Recognizing the aromatic face of a cold-shock domain

An exposed patch of aromatic rings bordered by charges poses a double problem: a binder must cover the rings while accommodating polar groups that would otherwise be content in water. The target here, a cold-shock domain (CSD)-containing protein, presents such a patch on its strands and loops, and the binder is a helical miniprotein of 84 residues. Every structure and binding effect described here is predicted by computation, not measured.

Target sequence: MKGKVKWFNVTKRYGFIVREDKGPDAFVHASDVEGGQTLREGETVEFELGQDDRGRPKAVQVRVIT

Starting binder sequence: SNLSPEAQWLLEVLLDVAREFLREFLRELRRRGQGRSRRLIRRYFRQYVAEVREAIYLQMGVNEEARRVIREFTRRFREMVRRN

A model of the two together, with the target as the first chain:
């Protein structure tokens, strides 16, 4: 699935992704980004949907694509 | 408070993240021998709340519901800090 980084806090290493399928924004933590990298607002990413401990959608296996 | 489901969801995400960072901050503070510094903890609290306020505005825009989320986050985060 593709999306675009809505915002990302580089110090706290978390943010949200706007999904291309127009579903609810997906939470992302840098630990779920390939290579542990931080993200930047506006970057296009590819990712899988997972769930957090409360069943909220989160992005996993996130990679920045050019 | 009477938050929309989406706003309530955001509030809970931000509190979960805040709990993890608070635990890490306190662990680091104790490692430095400063675990009882009310001044450093109060400074951390204020800085963290300011960052979360910005995150809420980025996520929701500037509106009354965003302000309610900020107030509720601040109240619950203050309680979280006090318990630790």
């Amino acid at each position: 699935m593709k999306g675009k980084v809505k915002w990302f806090n580089v110090t706290k290493r978390y943010g949200f992704i706007v999904r291309e399928d127009k579903g609810p924004d997906a939470f992302v933590h840098a630990s779920d980004v390939e290579g542990g990298q931080t993200l930047r607002e506006g970057e296009t990413v590819e990712f899988e949907l997972g769930q957090d401990d409360r069943g909220r959608p989160k992005a996993v296996q996130v990679r920045v694509i050019t | 408070s009477n938050l929309s489901p989406e706003a309530q969801w955001l509030l809970e995400v931000l509190l979960d993240v805040a709990r993890e960072f608070l635990r890490e901050f306190l662990r680091e503070l104790r490692r430095r021998g400063q675990g009882r510094s009310r001044r450093l903890i109060r400074r951390y609290f204020r800085q963290y709340v300011a960052e979360v306020r910005e995150a809420i505005y980025l996520q929701m825009g500037v509106n009354e519901e965003a302000r309610r989320v900020i107030r509720e986050f601040t109240r619950r985060f203050r309680e979280m800090v006090r318990r630790n």

The binder's first helix lies across target Tyr14, Phe16 and Phe27 and reaches Arg56, while its second meets target Trp7 and Lys12. This design is the current lead at the outset, and each variant is built on the lead of the moment.

The first variant changes binder glutamate 12 to tyrosine, glutamate 51 to arginine and glutamine 59 to aspartate. It underperforms severely in silico, with no reliable bound arrangement. In the lead, Glu12 makes a backbone hydrogen bond to target Arg56, Glu51 pairs with target Lys12, and Gln59 hydrogen-bonds to target Trp7 and Asp25. Two of the mutations could bring like charges together, but their effects cannot be separated.

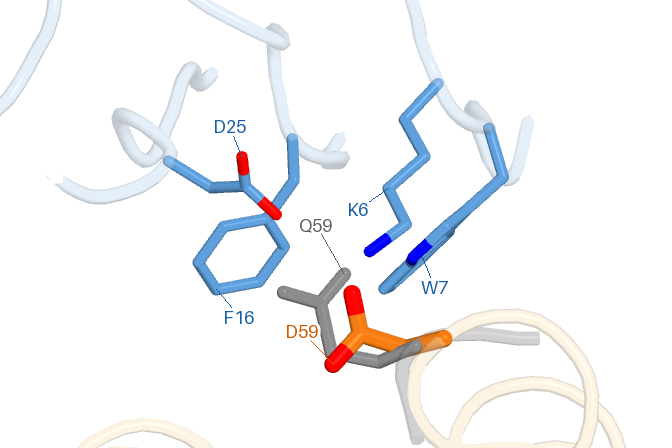
Glutamine 59 to aspartate, laid onto the earlier design's pose, with the old side chain gray, the new one orange, and target Lys6, Trp7, Phe16 and Asp25 blue. The close-ups each come from a single predicted structure, whose polar contacts are dashed; a bond that most other predictions lack is treated as absent in the text.

Changing arginine 19 to lysine leaves computed performance about level with the lead. Arg19, on the first helix, sits near the like-charged target Arg54, whereas lysine makes no lasting contact. The repulsion seems to cost little, and arginine stays.

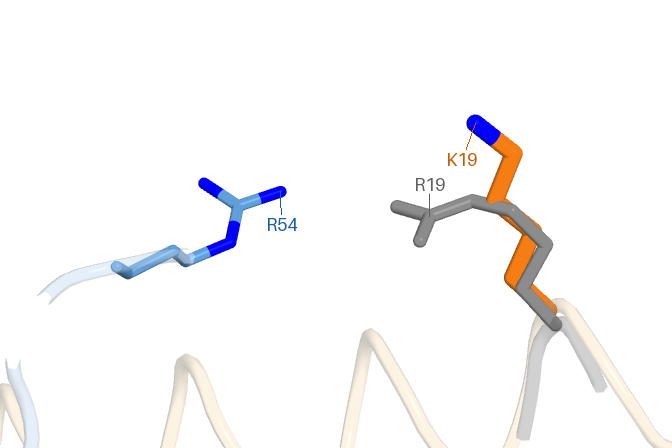
Arginine 19 to lysine, with target Arg54.

With glutamine 59 to valine alone, the design underperforms by a wide margin in silico. Besides making its hydrogen bonds, this second-helix glutamine rests against target Lys6, Trp7 and Phe16. Valine is shorter and lacks the amide, which may explain why the variant cannot be placed with confidence.

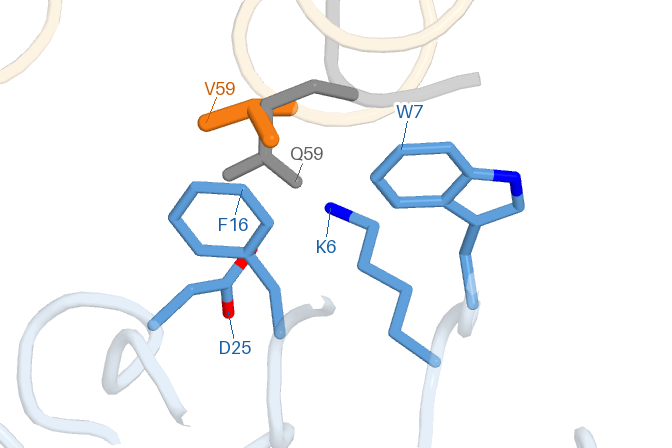
Glutamine 59 to valine, with target Lys6, Trp7, Phe16 and Asp25.

Combining glutamate 12 to tyrosine, valine 13 to tryptophan and glutamine 59 to valine also greatly underperforms the lead in silico. Val13 normally touches target Phe27 and Arg56, but no dependable complex emerges here. The mutation at 59 is damaging by itself, and the added rings do not rescue it.

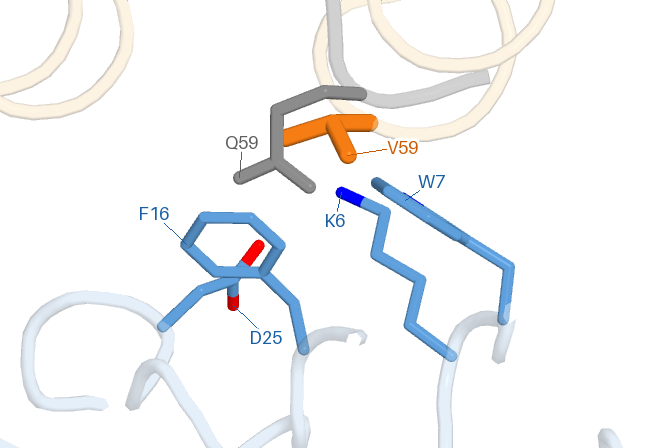
Glutamine 59 to valine in the triple variant, with target Lys6, Trp7, Phe16 and Asp25.

Mutating alanine 55 to lysine makes the binder underperform sharply in silico. The alanine methyl, on the second helix, lies against target Trp7, while the lysine variant has no trustworthy pose. A long, charged side chain probably cannot fit so close to the indole ring.

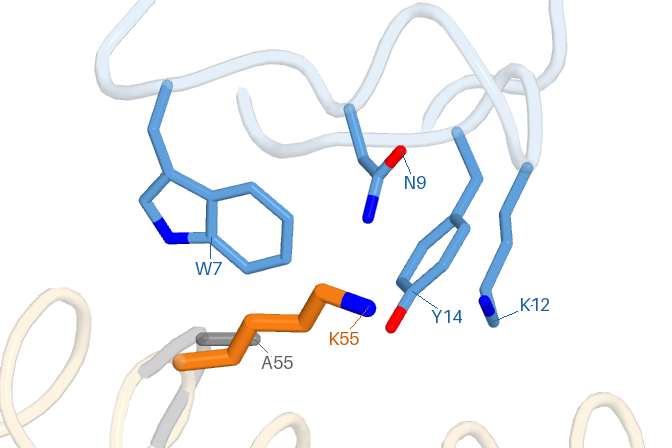
Alanine 55 to lysine, with target Trp7, Asn9, Lys12 and Tyr14.

In silico, glutamine 59 to methionine underperforms heavily, and its placement is uncertain. Methionine has roughly the reach of glutamine but cannot reproduce its hydrogen bonds to target Trp7 and Asp25, suggesting that length alone is insufficient.

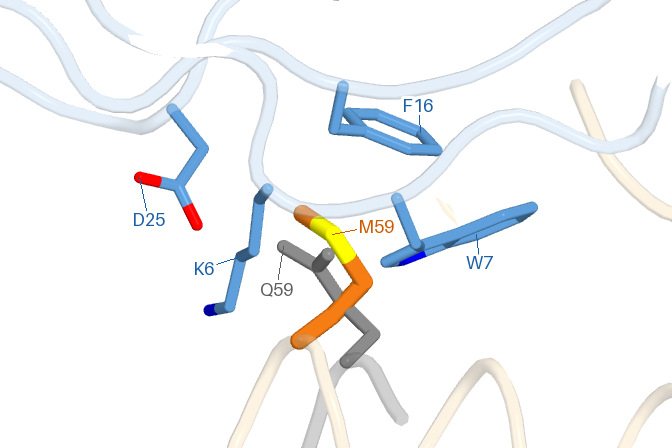
Glutamine 59 to methionine, with target Lys6, Trp7, Phe16 and Asp25.

A variant carrying glutamate 12 to aspartate, arginine 19 to glutamine and glutamine 59 to glycine underperforms drastically in silico and yields no convincing complex. Glycine removes the whole side chain that met target Trp7 and Asp25. That is a likely cause, although the mutations near target Arg54 and Arg56 may contribute.

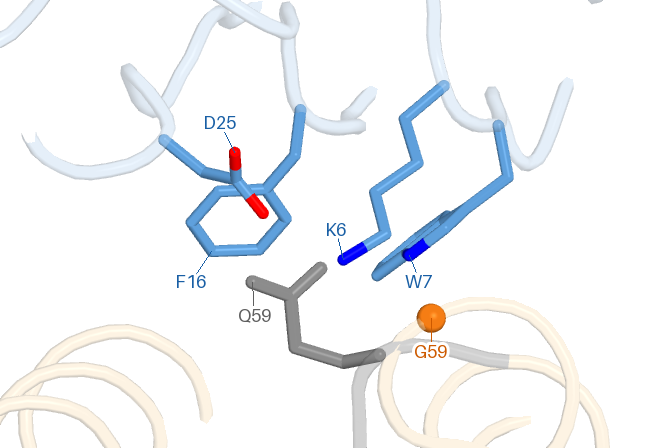
Glutamine 59 to glycine, with target Lys6, Trp7, Phe16 and Asp25.

Glutamate 6 to tyrosine outperforms the lead by a wide margin in silico. The glutamate, early in the first helix, has no steady partner, whereas tyrosine lies against Pro24 in a target loop. Aromatic faces associate well with proline rings, so the gain plausibly comes from extending the interface. Elsewhere, binder Trp9 gains contact with target Phe27 and binder Glu51 hydrogen-bonds to target Asn9, while binder Glu12 and Gln59 lose their backbone hydrogen bonds. This variant becomes the current lead.

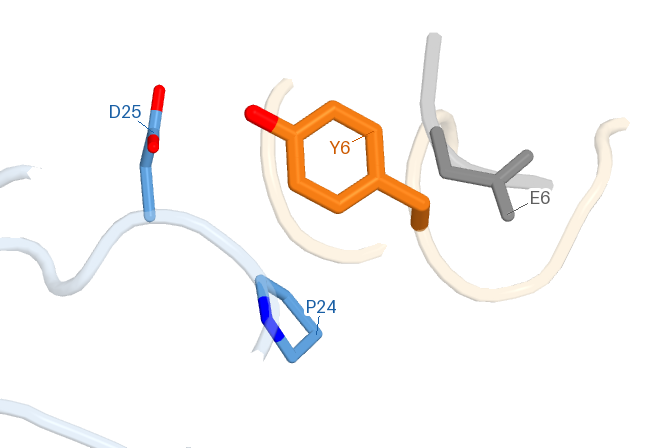
Glutamate 6 to tyrosine, with target Pro24 and Asp25.

Together, tryptophan 9 to asparagine, valine 13 to asparagine and tyrosine 48 to threonine underperform the new lead in silico. Trp9 spans target Phe16, Phe27, Arg56 and Pro57 and hydrogen-bonds to the Pro57 backbone, but Asn9 merely touches that proline. Asn13 still meets target Phe27, and Thr48 only grazes target Lys12, against which the tyrosine rested. Reduced nonpolar coverage is a reasonable explanation, though no mutation is isolated.

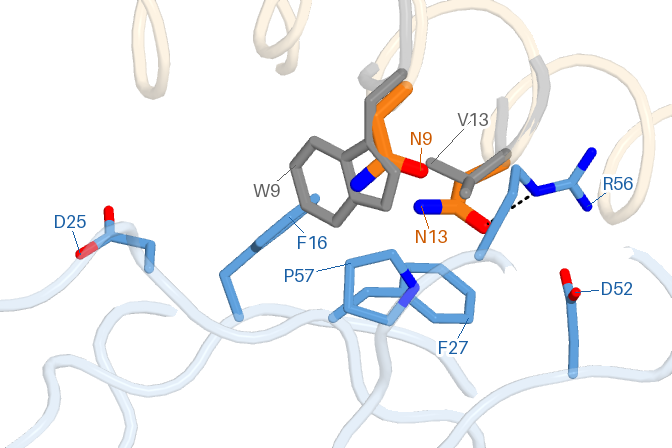
Tryptophan 9 and valine 13 each to asparagine, with target Phe16, Phe27, Arg56 and Pro57 among the residues drawn.

Changing tyrosine 48 to glutamate gives a design that outperforms the lead in silico. On the second helix, simple contact with target Lys12 becomes a salt bridge, alongside the one from binder Glu51, and binder Val17 now touches the same lysine. This loop residue appears to prefer a complementary charge to a ring at this position. Glu48 is carried forward with Tyr6.

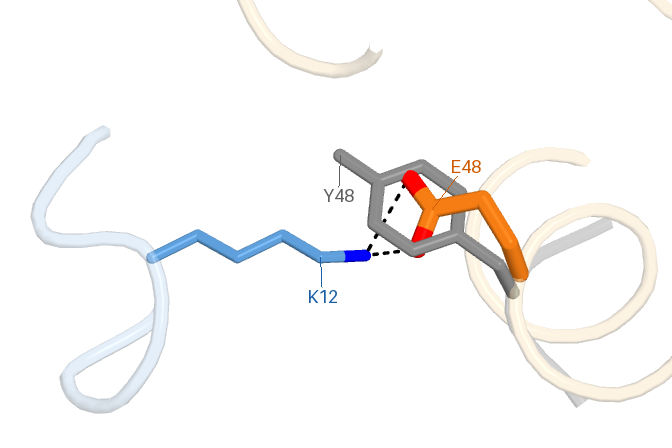
Tyrosine 48 to glutamate, with target Lys12.

Tryptophan 9 to phenylalanine roughly matches the current lead in silico. The smaller ring keeps contact with target Arg56 and Pro57 but gives up Phe16 and Phe27, and binder Asp16 is no longer close to the like-charged target Asp52. These changes may offset each other, and Trp9 is retained.

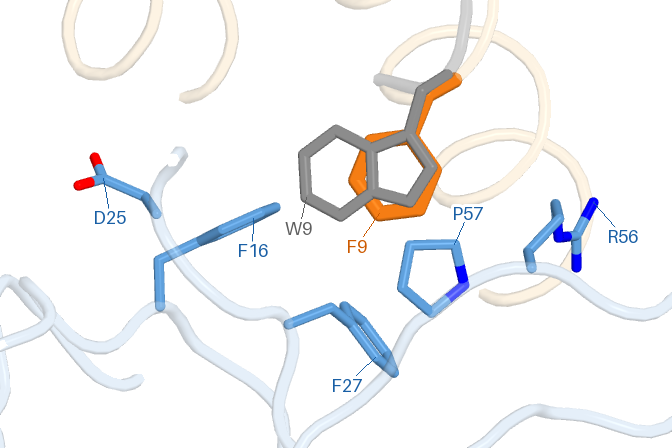
Tryptophan 9 to phenylalanine, with target Phe16, Asp25, Phe27, Arg56 and Pro57.

The combination of glutamate 48 to methionine, glutamate 51 to alanine and glutamine 59 to methionine underperforms severely in silico, leaving the bound geometry unresolved. It removes both carboxylates that pair with target Lys12. Since Met59 alone was already very costly, the price of losing those bridges is unknown.

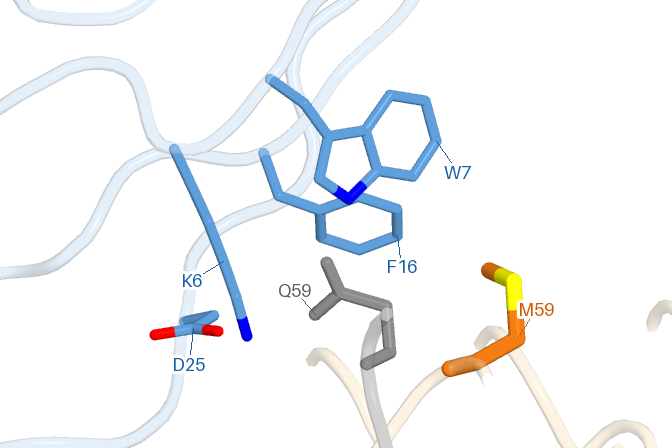
Glutamine 59 to methionine in the triple variant, with target Lys6, Trp7, Phe16 and Asp25.

Glutamate 51 to lysine, leucine 58 to aspartate and glutamine 59 to valine jointly underperform by a large margin in silico, again without a credible pose. Beyond losing the glutamine, the variant puts a positive charge where target Lys12 had an acidic partner, and a carboxylate where leucine covered target Trp7. Either could add to the damage.

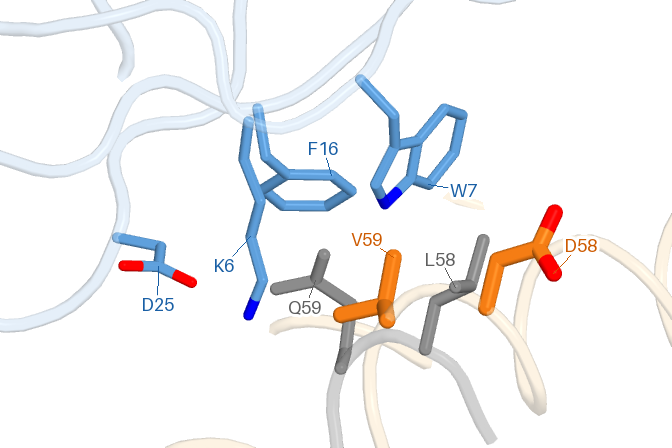
Glutamine 59 to valine and leucine 58 to aspartate, with target Lys6, Trp7, Phe16 and Asp25.

The single mutation of glutamine 59 to isoleucine greatly underperforms in silico. Here the complex can be inspected: isoleucine touches target Trp7 and Phe16 and makes a backbone hydrogen bond to Lys6, but the hydrogen bonds to Trp7 and Asp25 are gone. Binder Tyr6 and Trp9 pick up contacts with target Asp25 without making good the loss. As with valine and methionine, the missing amide is the likeliest reason.

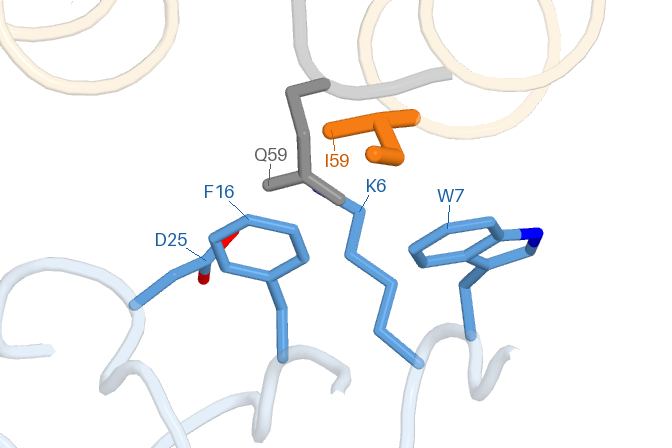
Glutamine 59 to isoleucine, with target Lys6, Trp7, Phe16 and Asp25.

With tryptophan 9 to tyrosine, leucine 14 to glutamate and phenylalanine 21 to proline, the binder performs on a par with the lead in silico. Tyr9 preserves most of the tryptophan's contacts, and Glu14 stays against target Tyr14 while adding a hydrogen bond to it. Pro21 largely gives up the phenylalanine's contacts with target Thr11 and Lys12. Gains and losses may cancel, though proline usually strains a helix, and none of these mutations is kept.

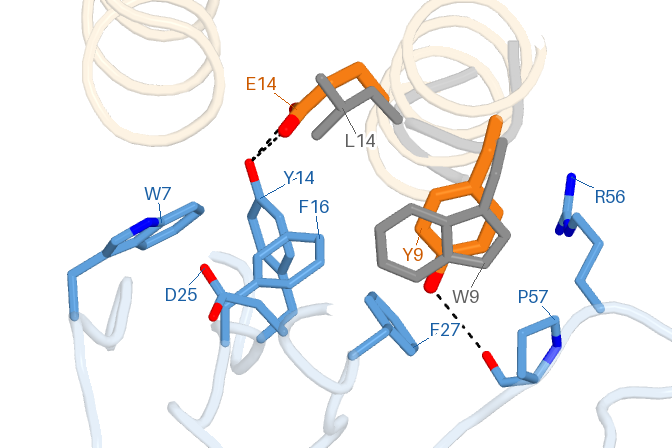
Tryptophan 9 to tyrosine and leucine 14 to glutamate, with target residues including Tyr14, Phe16, Arg56 and Pro57.

Valine 13 to isoleucine makes no appreciable difference in silico. The larger side chain keeps contact with target Phe27 and reaches Arg56, to which binder Glu12 regains a backbone hydrogen bond. The added contacts bring no evident benefit, so valine remains.

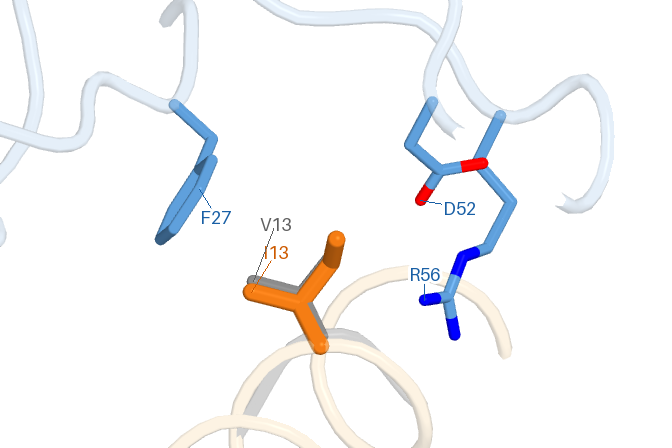
Valine 13 to isoleucine, with target Phe27, Asp52 and Arg56.

A variant with glutamate 12 to glycine, phenylalanine 21 to serine and valine 52 to phenylalanine outperforms the lead in silico. Gly12 and Ser21 only brush target Arg56 and Lys12, respectively, where their predecessors made fuller contact, and binder Trp9 no longer rests on target Pro57. On the second helix, Phe52 lies against target Lys12, whereas valine had no steady partner. A ring along the lysine's hydrocarbon stem could be favorable, but no one mutation can take the credit. All three enter the current lead.

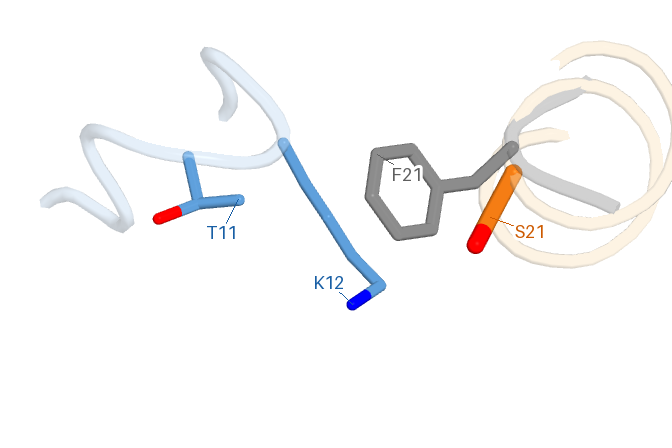
Phenylalanine 21 to serine, with target Thr11 and Lys12.

Arginine 19 to glutamate comes out about even with that lead in silico. The reversal removes a positive charge near target Arg54, but glutamate forms no lasting salt bridge in return. As the lysine variant suggested, this position seems peripheral, and the lead is unchanged.

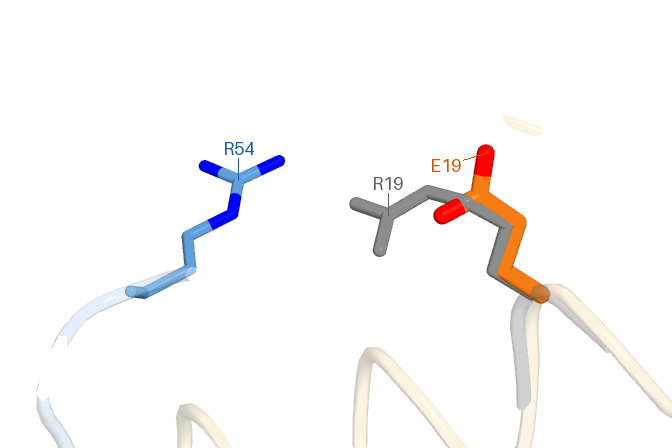
Arginine 19 to glutamate, with target Arg54.

The best design overall carries Tyr6, Gly12, Ser21, Glu48 and Phe52. It far outperforms the starting binder in silico, and its interface is predicted with confidence.

Final binder sequence: SNLSPYAQWLLGVLLDVARESLREFLRELRRRGQGRSRRLIRRYFRQEVAEFREAIYLQMGVNEEARRVIREFTRRFREMVRRN

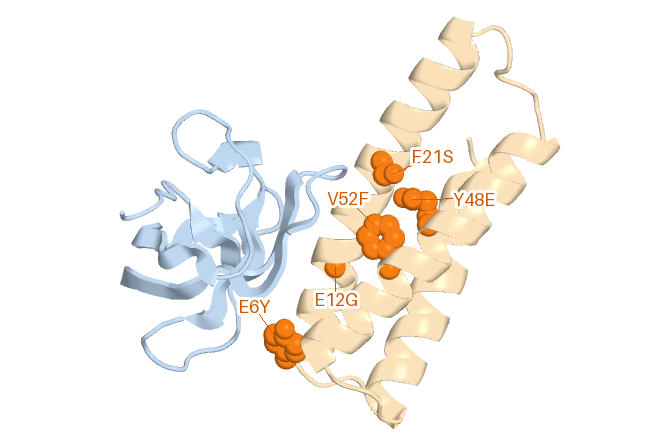
The final complex, with the target pale blue, the binder pale orange, and side chains that differ from the start as orange spheres.

The predictions favor a binder that covers the target's rings while preserving a precise polar contact among them. Binder position 59 calls for glutamine, hydrogen-bonded to target Trp7 and Asp25, with a small Ala55 and a nonpolar Leu58 against the same tryptophan. On the first helix, Leu10, Val13, Leu14 and Val17 cover target Tyr14, Phe16 and Phe27. Position 9 accepts several aromatic side chains, and tyrosine at 6 extends the interface to target Pro24. Around target Lys12, the favored arrangement has carboxylates at binder positions 48 and 51, together with Phe52, whose support comes only from a combined variant.

Predicted binding is largely indifferent to the charge at binder position 19 and to isoleucine at 13. The clearest things to avoid are replacing Gln59, even with a nonpolar residue of similar size, and putting a long, charged side chain at 55. Combined variants also caution, less directly, against positive charge at 51, aspartate at 58 and small polar residues at 9 and 13.